Tuning a nanobody against a cyanobacterial toxin

The target, a toxin from Cyanophyceae: MSKEHRNVKLTLQAEEEFLEIYLYGKENWGKERAELFIIALYERFRLLCNNPEIGRKRDEFYPGCRSWIFENYVIFYQIKDTELEIIGVIHGSKDINLSR

The starting nanobody: EVQLVESGGGLVQAGDSLRLSCTASGRTSGIYAMAWFRQAPGKEREFVSVILWRVGSTDYADSVRGRFSISADSAKNTVYLQMNSLKPEDTAVYYCAVLLIPLPTSSVRPSKMDHWGQGTQVTVSS

Structure prediction before any mutation:
């Protein structure tokens, strides 16, 4: 698995959740810490691109769905030929809804 | 591959405003941030402004803070630099650049950029 084989792509839901995570962090811990957190989250997406089969299979939510725990969030994703598609990034205390 | 095309440069008088545009094309889904830099004759290329593409966080060099404003139109893959209250010291070639690797806005500098535009000349006469 080469670094250039897959790119990160976020669904509309994942994009909205990514923004919400930033805004929450900015409000509660300030811009700098919020930036560091979204950097770490994005780096985790890139690491999953390099070794996408390490995530737990979650076909009960979406055929081909996998998950990976990051901090208090669960990353939901699907492996595709040229991209790793991030389906959702959901706080572990919340109900999971991946209907999008 | 990401390609960058700047536009909007020109000759203006001190106190005037000017708006630069930079449009990205190609594999734009990997863009983390877009930034503006400038280089005056005989000087090193310096940071002007940056915007984090997905979340809209921005930062500015102290010399332009309060006068310049960066914004993005994600539907057009375009970043803008609105330059107000221009001074002769703002005269430079302005470069658009793309960052594909996540960094804090405070850590953005020329050596970290992945792709550069061709540059657009801004000249401010007194």
């Amino acid at each position: 698995m080469s670094k250039e084989h897959r790119n990160v792509k976020l669904t509309l839901q994942a994009e909205e959740e990514f923004l919400e995570i930033y805004l929450y962090g900015k409000e509660n811990w300030g811009k700098e810490r919020a930036e560091l957190f979204i950097i770490a989250l994005y780096e985790r997406f890139r690491l999953l691109c390099n070794n996408p089969e390490i995530g737990r299979k979650r076909d009960e939510f979406y055929p081909g769905c996998r998950s990976w725990i990051f901090e208090n969030y669960v990353i939901f994703y699907q492996i595709k030929d040229t991209e790793l598609e991030i389906i959702g990034v959901i706080h572990g205390s919340k109900d999971i809804n991946l209907s999008r | 591959e990401v390609q960058l095309v700047e536009s909007g440069g020109g000759l203006v008088q001190a106190g005037d405003s000017l708006r630069l545009s930079c449009t990205a094309s190609g594999r734009t889904s990997g863009i983390y941030a877009m930034a503006w830099f400038r280089q005056a004759p005989g000087k090193e290329r310096e940071f002007v402004s940056v915007i984090l593409w997905r979340v809209g966080s921005t930062d500015y060099a102290d010399s332009v803070r309060g006068r310049f404003s960066i914004s993005a139109d994600s539907a057009k893959n375009t970043v803008y630099l609105q330059m107000n209250s221009l001074k002769p010291e703002d005269t430079a070639v302005y470069y658009c650049a793309v960052l594909l690797i996540p960094l804090p806005t405070s850590s953005v500098r020329p050596s970290k950029m992945d792709h550069w535009g061709q540059g657009t000349q801004v000249t401010v006469s007194s």

The site was largely helical. The toxin offered hydrophobic side chains, including Phe18, Leu19, Tyr22, Ile38, Ile39 and Tyr42, among the charged Glu15, Lys31, Glu35, Glu43 and Arg46, while a strand contributed Asn7 to Leu10. Residues are numbered sequentially along each chain, with no antibody scheme.

In the starting nanobody's CDR2, Arg54 formed a salt bridge with toxin Glu15, Val55 lay against toxin Phe18, Leu19 and Tyr22, and Ser57 hydrogen-bonded to toxin Tyr22 and Glu35. CDR3 set Pro102 and Pro104 on toxin Ile39 and Thr105 on toxin Glu35, while Arg27 in CDR1 hydrogen-bonded to toxin Asn7.

All structures and effects of sequence changes were computed rather than measured. Each variant was built from the best design so far, called the reference, and compared with it.

In our computational screen, L99S was predicted to strengthen binding greatly. Neither leucine nor serine at this CDR3 position kept steady contact with the toxin. Elsewhere, nanobody Tyr32 gained packing against toxin Tyr42, and nanobody Arg54 against toxin Glu15. The effect was probably indirect, with the smaller side chain perhaps letting the loops settle differently. This variant became the reference.

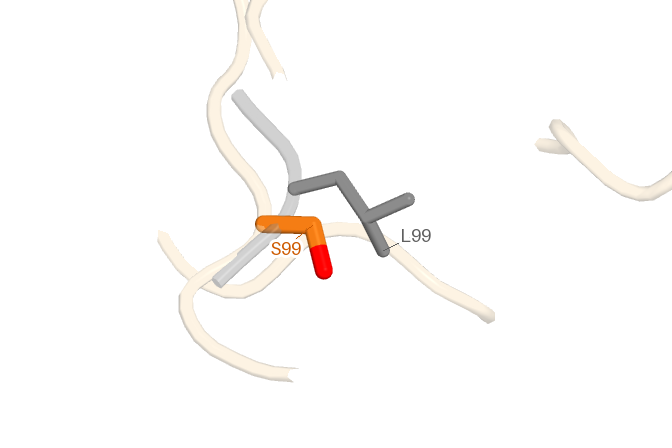
L99S, with the old side chain gray and the new one orange; toxin residues, blue in close-ups, are too distant to appear here. Here and below, any dashes link polar atoms that lie close in one sampled model; some don't hold up in repeat predictions, and the text doesn't count them.

With G30N, I101V and T105V together, the nanobody's engagement was expected to be severely impaired. The variant could not be placed reliably on the toxin. Gly30 in CDR1 and Ile101 in CDR3 had only grazed the surface, but Thr105 had hydrogen-bonded to toxin Glu35 through both backbone and side chain. Valine lacks threonine's hydroxyl, a plausible cause, though it was not tested alone.

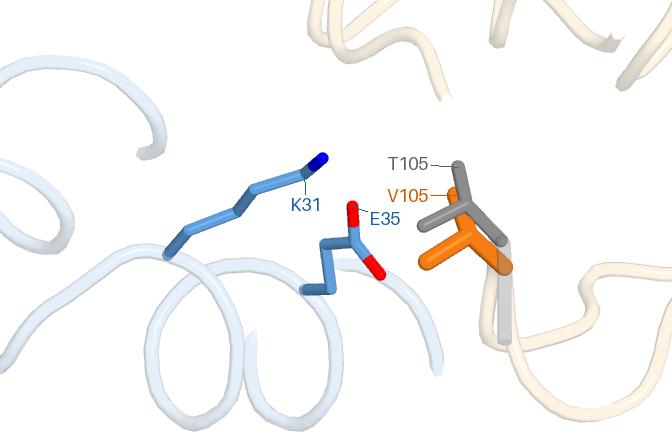
T105V laid onto the reference pose, with toxin Lys31 and Glu35.

For L103D, predicted binding went down sharply, and no dependable pose emerged. Leu103 in CDR3 had only brushed toxin Ile39, so lost contact explains little. A carboxylate may have been costly beside that hydrophobic residue, or may have disturbed the loop.

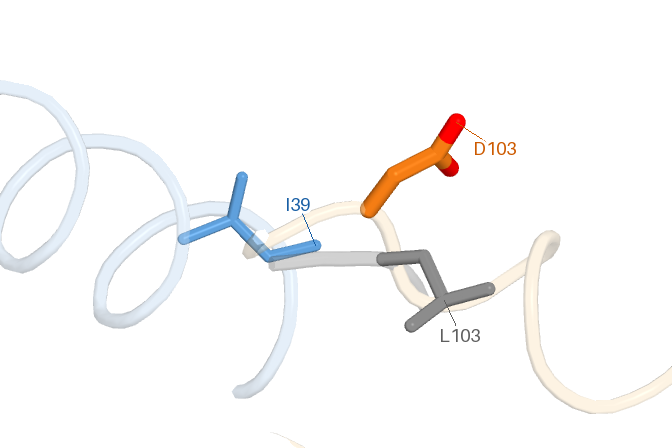
L103D laid onto the reference pose, with toxin Ile39.

The screen predicted that S57Q would weaken binding greatly. The resulting pose was uncertain. Nanobody Ser57 had linked toxin Tyr22 and Glu35 through hydrogen bonds, and although glutamine can form such bonds too, it was probably too long for the same geometry.

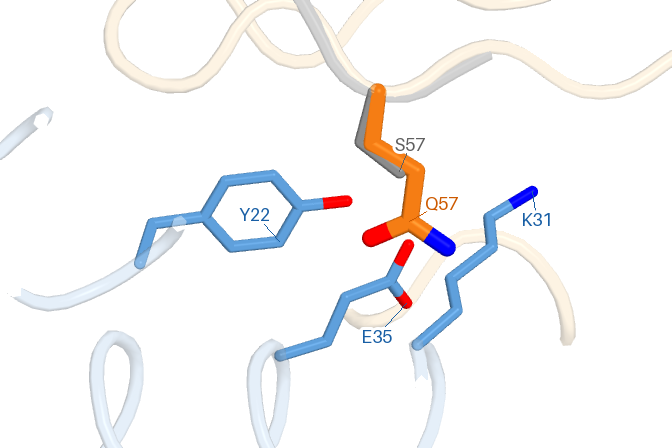
S57Q overlaid on the reference pose, with toxin Tyr22, Lys31 and Glu35.

When the nanobody took on L52W, its modelled engagement was badly impaired. Leu52 in CDR2 had rested against toxin Glu35. The bulky indole may have crowded that region, though there was no trustworthy pose to confirm it.

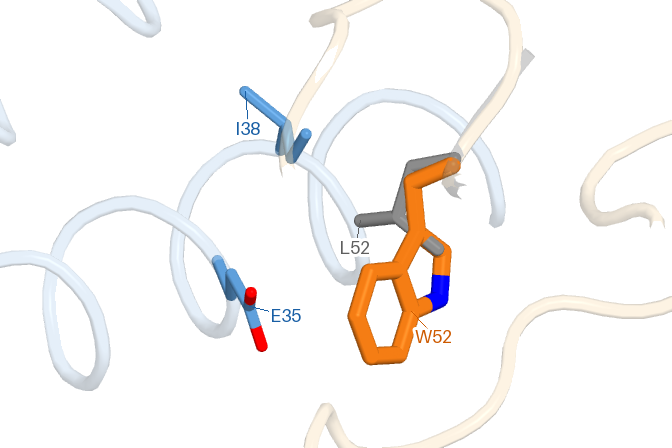
L52W overlaid on the reference pose, with toxin Glu35 and Ile38.

For S29A, L52G and S57A, computed binding fell steeply, leaving the pose unresolved. Ser29 in CDR1 had been peripheral, but the other two substitutions removed a leucine side chain and a hydroxyl that had both met toxin Glu35. Either loss could have mattered.

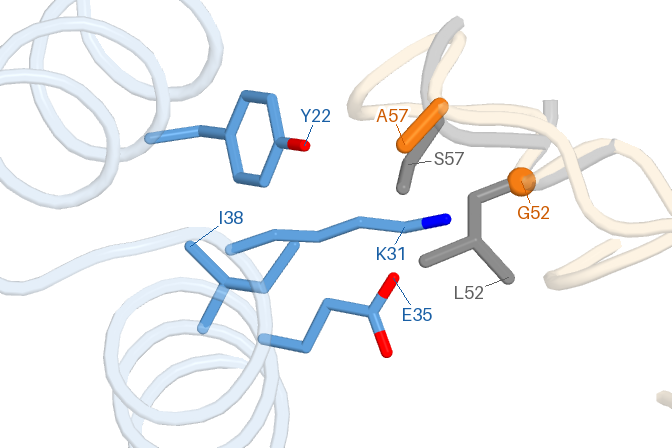
S57A and L52G on the reference pose, with toxin Tyr22, Lys31, Glu35 and Ile38.

Y32V, L52H and S57E were together predicted to weaken binding greatly, again without a reliable pose. The nanobody lost the CDR1 ring that had leaned on toxin Tyr42, and the leucine beside toxin Glu35 became a polar ring. Its new Glu57 might also have repelled toxin Glu35, but these effects could not be separated.

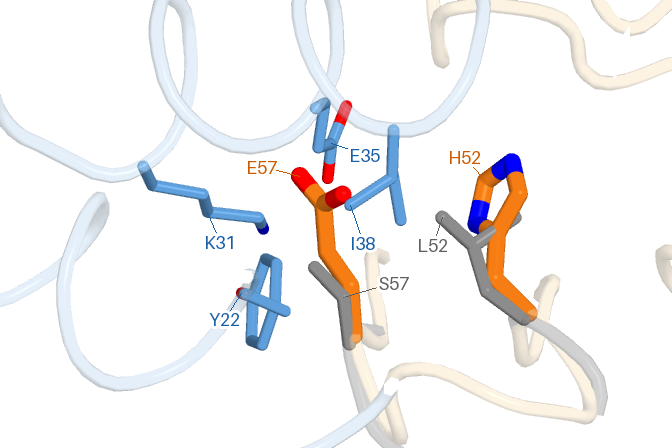
S57E and L52H on the reference pose, with toxin Tyr22, Lys31, Glu35 and Ile38.

With R27N, engagement was expected to be roughly preserved. In the reference, nanobody Arg27 only skimmed toxin Asn7, and asparagine did the same, suggesting that this position contributed little. The substitution was not kept.

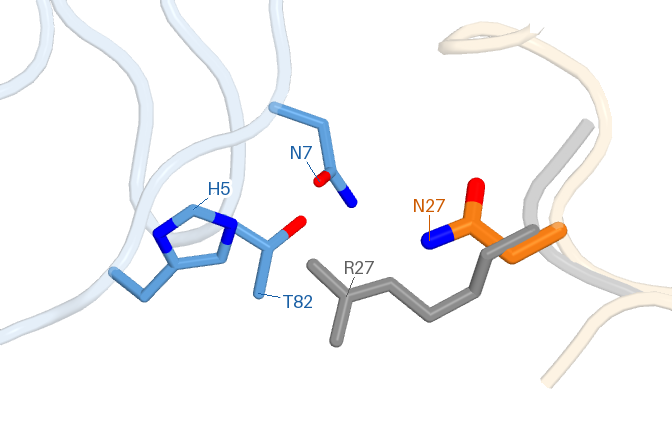
R27N, with toxin His5, Asn7 and Thr82.

For V55I, predicted binding dropped sharply. Nanobody Val55 had nestled among toxin Phe18, Leu19, Tyr22 and Ile38, whereas isoleucine retained only the two aromatics. Nanobody Tyr32, Arg54 and Pro102 also lost packing with toxin Tyr42, Leu10 and Glu43, respectively. One extra carbon seemed enough to spoil a close fit and shift all three loops.

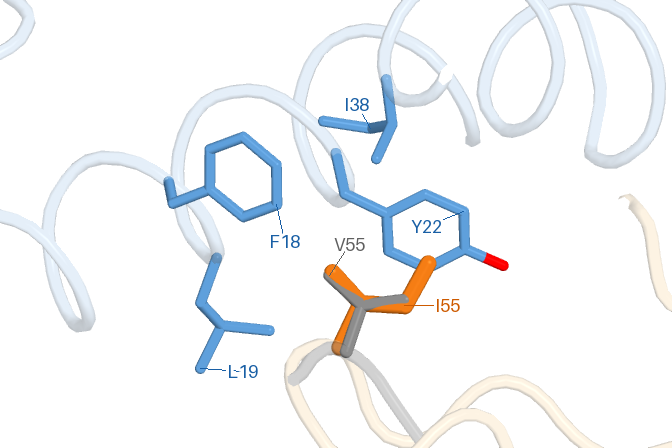
V55I, with toxin Phe18, Leu19, Tyr22 and Ile38.

In the screen, Y32F, T58D and L103V were predicted to strengthen binding. Nanobody Phe32 reached toxin Ile39 as well as Tyr42, a hydrophobic setting that may suit a ring without a hydroxyl. Asp58 in CDR2 kept threonine's backbone hydrogen bond to toxin Lys31 and put a negative charge near that lysine, while nanobody Val103 still only brushed toxin Ile39.

Elsewhere, nanobody Ser29 and Ser57 gained packing with toxin Lys9 and Glu35, respectively, and nanobody Gly30 gained a backbone hydrogen bond to toxin Tyr42. No single substitution could be credited, and all three passed into the new reference.

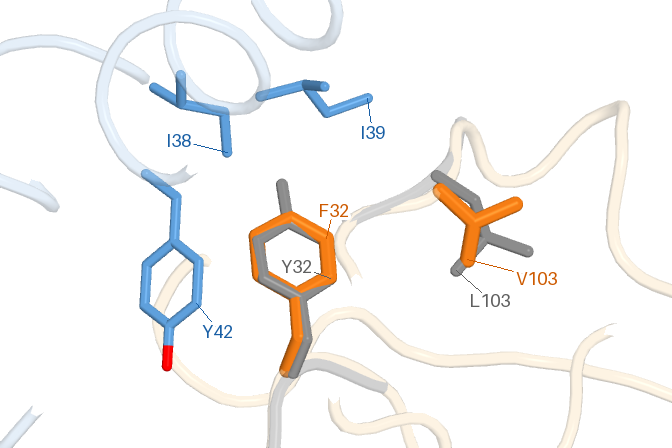
Y32F and L103V, with toxin Ile38, Ile39 and Tyr42.

When the nanobody took on D58Q, I101W and P104I, its modelled engagement was impaired. Its Gln58 kept the backbone bond to toxin Lys31, and its Trp101 gained contact with toxin Arg46. At nanobody position 104, isoleucine met toxin Glu35 and Leu36 instead of Ile39. Losing proline's rigidity may have outweighed the new contacts, though the cause was not isolated.

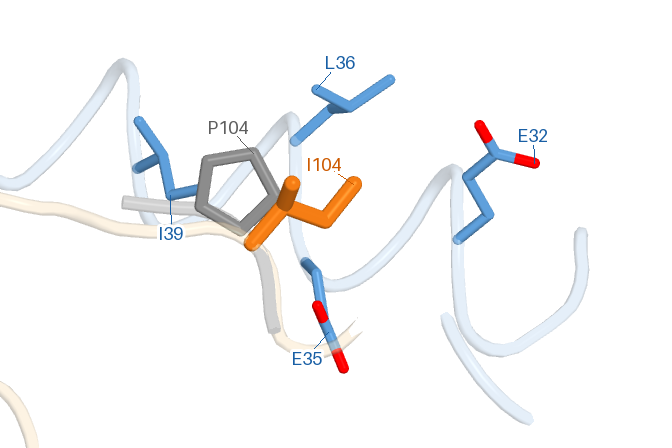
P104I, with toxin Glu32, Glu35, Leu36 and Ile39.

For T105M, computed binding went far down, with no credible pose. Methionine, like the earlier valine, could not supply the hydroxyl that nanobody Thr105 had offered toxin Glu35, strengthening the case that this hydrogen bond mattered.

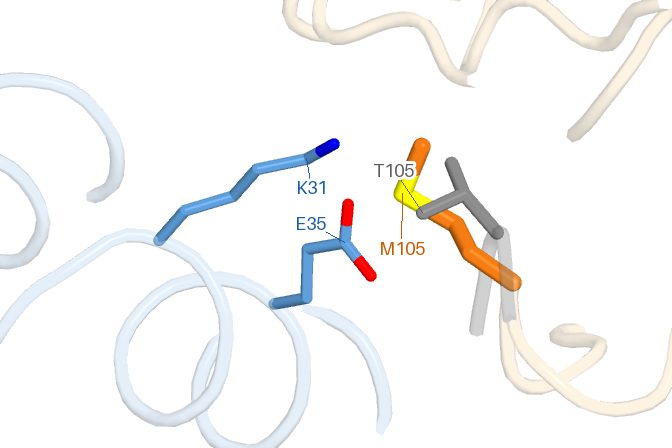
T105M laid onto the reference pose, with toxin Lys31 and Glu35.

L52G, I101L and P102S were predicted to weaken binding severely, and the nanobody's placement became uncertain. Its Ile101 had been marginal, but its Pro102 had touched toxin Ile39, Tyr42, Glu43 and Arg46. Replacing that proline and removing the leucine beside toxin Glu35 plausibly cost both packing and loop stiffness.

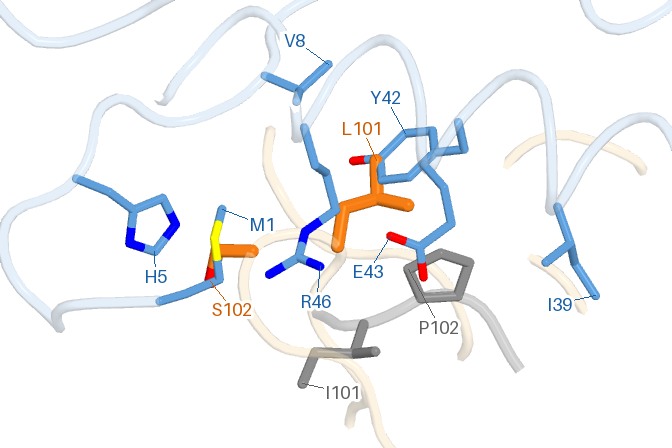
P102S and I101L on the reference pose, with toxin residues including Ile39, Tyr42, Glu43 and Arg46.

With V55W, engagement was expected to be greatly impaired. Tryptophan kept all four of valine's toxin partners, but nanobody Ser29, Gly30 and Arg54 lost their respective contacts with toxin Lys9, Tyr42 and Leu10. As with isoleucine, extra bulk here appeared to unseat other parts of the interface.

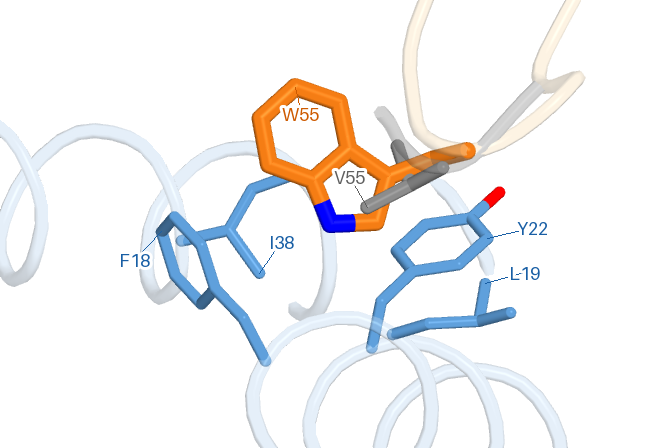
V55W, with toxin Phe18, Leu19, Tyr22 and Ile38.

For S57Y, predicted binding fell a long way, and no pose could be trusted. Tyrosine carries its hydroxyl much farther from the backbone than serine, probably too far to link toxin Tyr22 and Glu35.

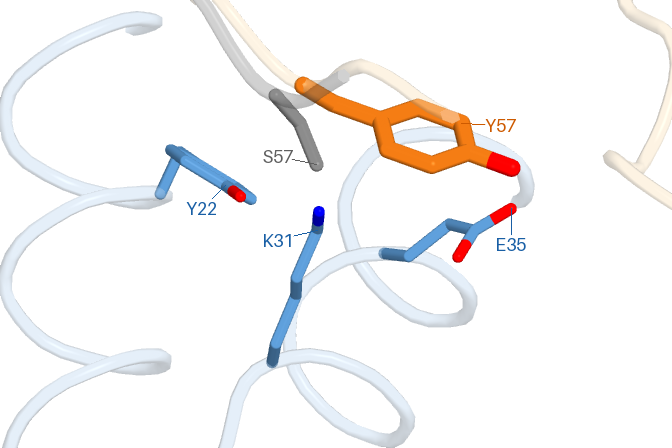
S57Y, with toxin Tyr22, Lys31 and Glu35.

The screen predicted much weaker binding for F32N, L52F and D59E. CDR2 actually gained contacts: Phe52 added toxin Ile38 and Ile39, Glu59 formed a salt bridge with toxin Lys31, and Arg54 picked up toxin Tyr42 while losing packing with toxin Glu15. In CDR1, however, Asn32 no longer reached toxin Ile39, and Ser29 and Gly30 let go of toxin Lys9 and Tyr42. The gains apparently failed to offset the losses.

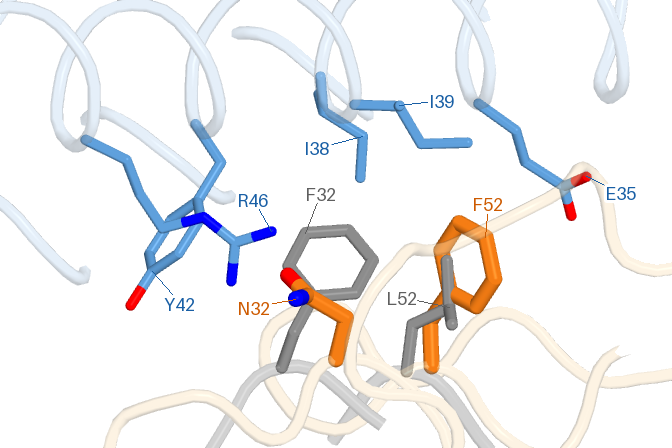
L52F and F32N, with toxin Glu35, Ile38, Ile39, Tyr42 and Arg46.

When the nanobody took on R54L, its modelled engagement was about the same. Leucine gave up the salt bridge but still packed against toxin Leu10, Glu15 and Phe18 and added Tyr42, while nanobody Ser29 gained hydrogen bonds to toxin Asn7. These gains may have balanced the lost charge pair. The reference kept arginine.

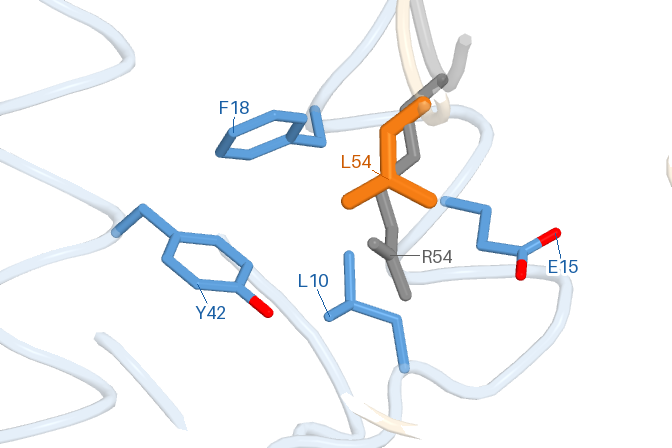
R54L, with toxin Leu10, Glu15, Phe18 and Tyr42.

For S29A, S57G and D58N, computed binding dropped steeply. Nanobody Gly57 lacked serine's hydrogen bonds to toxin Tyr22 and Glu35. In CDR1, Ala29 lost toxin Lys9 and Gly30 lost its bond to toxin Tyr42, although nanobody Asn58 kept the backbone bond to toxin Lys31. The loss of either serine could have contributed.

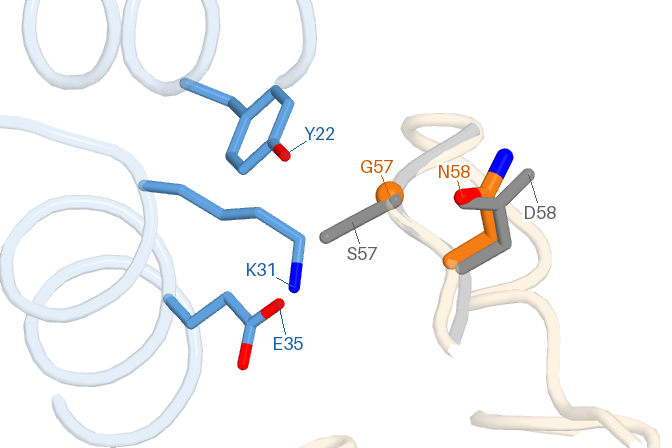
S57G and D58N, with toxin Tyr22, Lys31 and Glu35.

The best design overall carried Y32F, T58D, L99S and L103V. It had a confidently modelled interface and was predicted to bind far better than the starting nanobody.

Its sequence: EVQLVESGGGLVQAGDSLRLSCTASGRTSGIFAMAWFRQAPGKEREFVSVILWRVGSDDYADSVRGRFSISADSAKNTVYLQMNSLKPEDTAVYYCAVSLIPVPTSSVRPSKMDHWGQGTQVTVSS

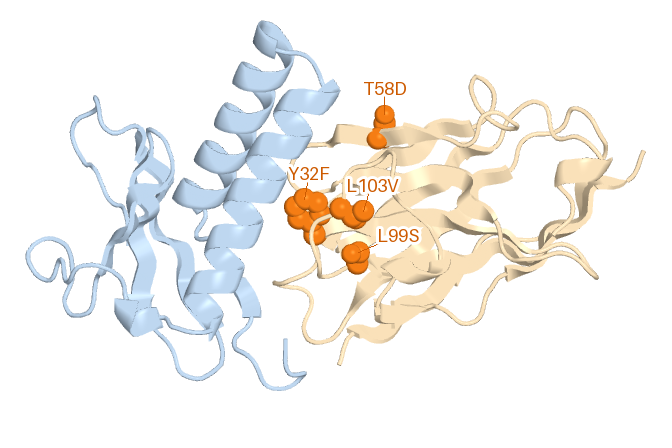
The final complex, with the toxin pale blue, the nanobody pale orange and the side chains changed from the start as orange spheres.

The predictions favored a close fit around toxin Glu35 and the nearby hydrophobic surface. On the nanobody, that meant short hydroxyl side chains at Ser57 and Thr105, leucine at 52, and compact Val55 against toxin Phe18, Leu19, Tyr22 and Ile38. Nanobody Phe32, Pro102 and Pro104 covered the region around toxin Ile39 and Tyr42, though these positions were changed only in combinations. Serine was preferred to leucine at nanobody position 99, despite making no steady contact.

There was more latitude at nanobody position 27, at 54, where leucine did about as well as arginine, and at 58, whose backbone bond survived each side chain tried. The predictions argued against enlarging nanobody residues 52, 55 or 57, removing the hydroxyl at 57 or 105, placing aspartate at 103, or adding local contacts at the expense of CDR1's hold on the toxin.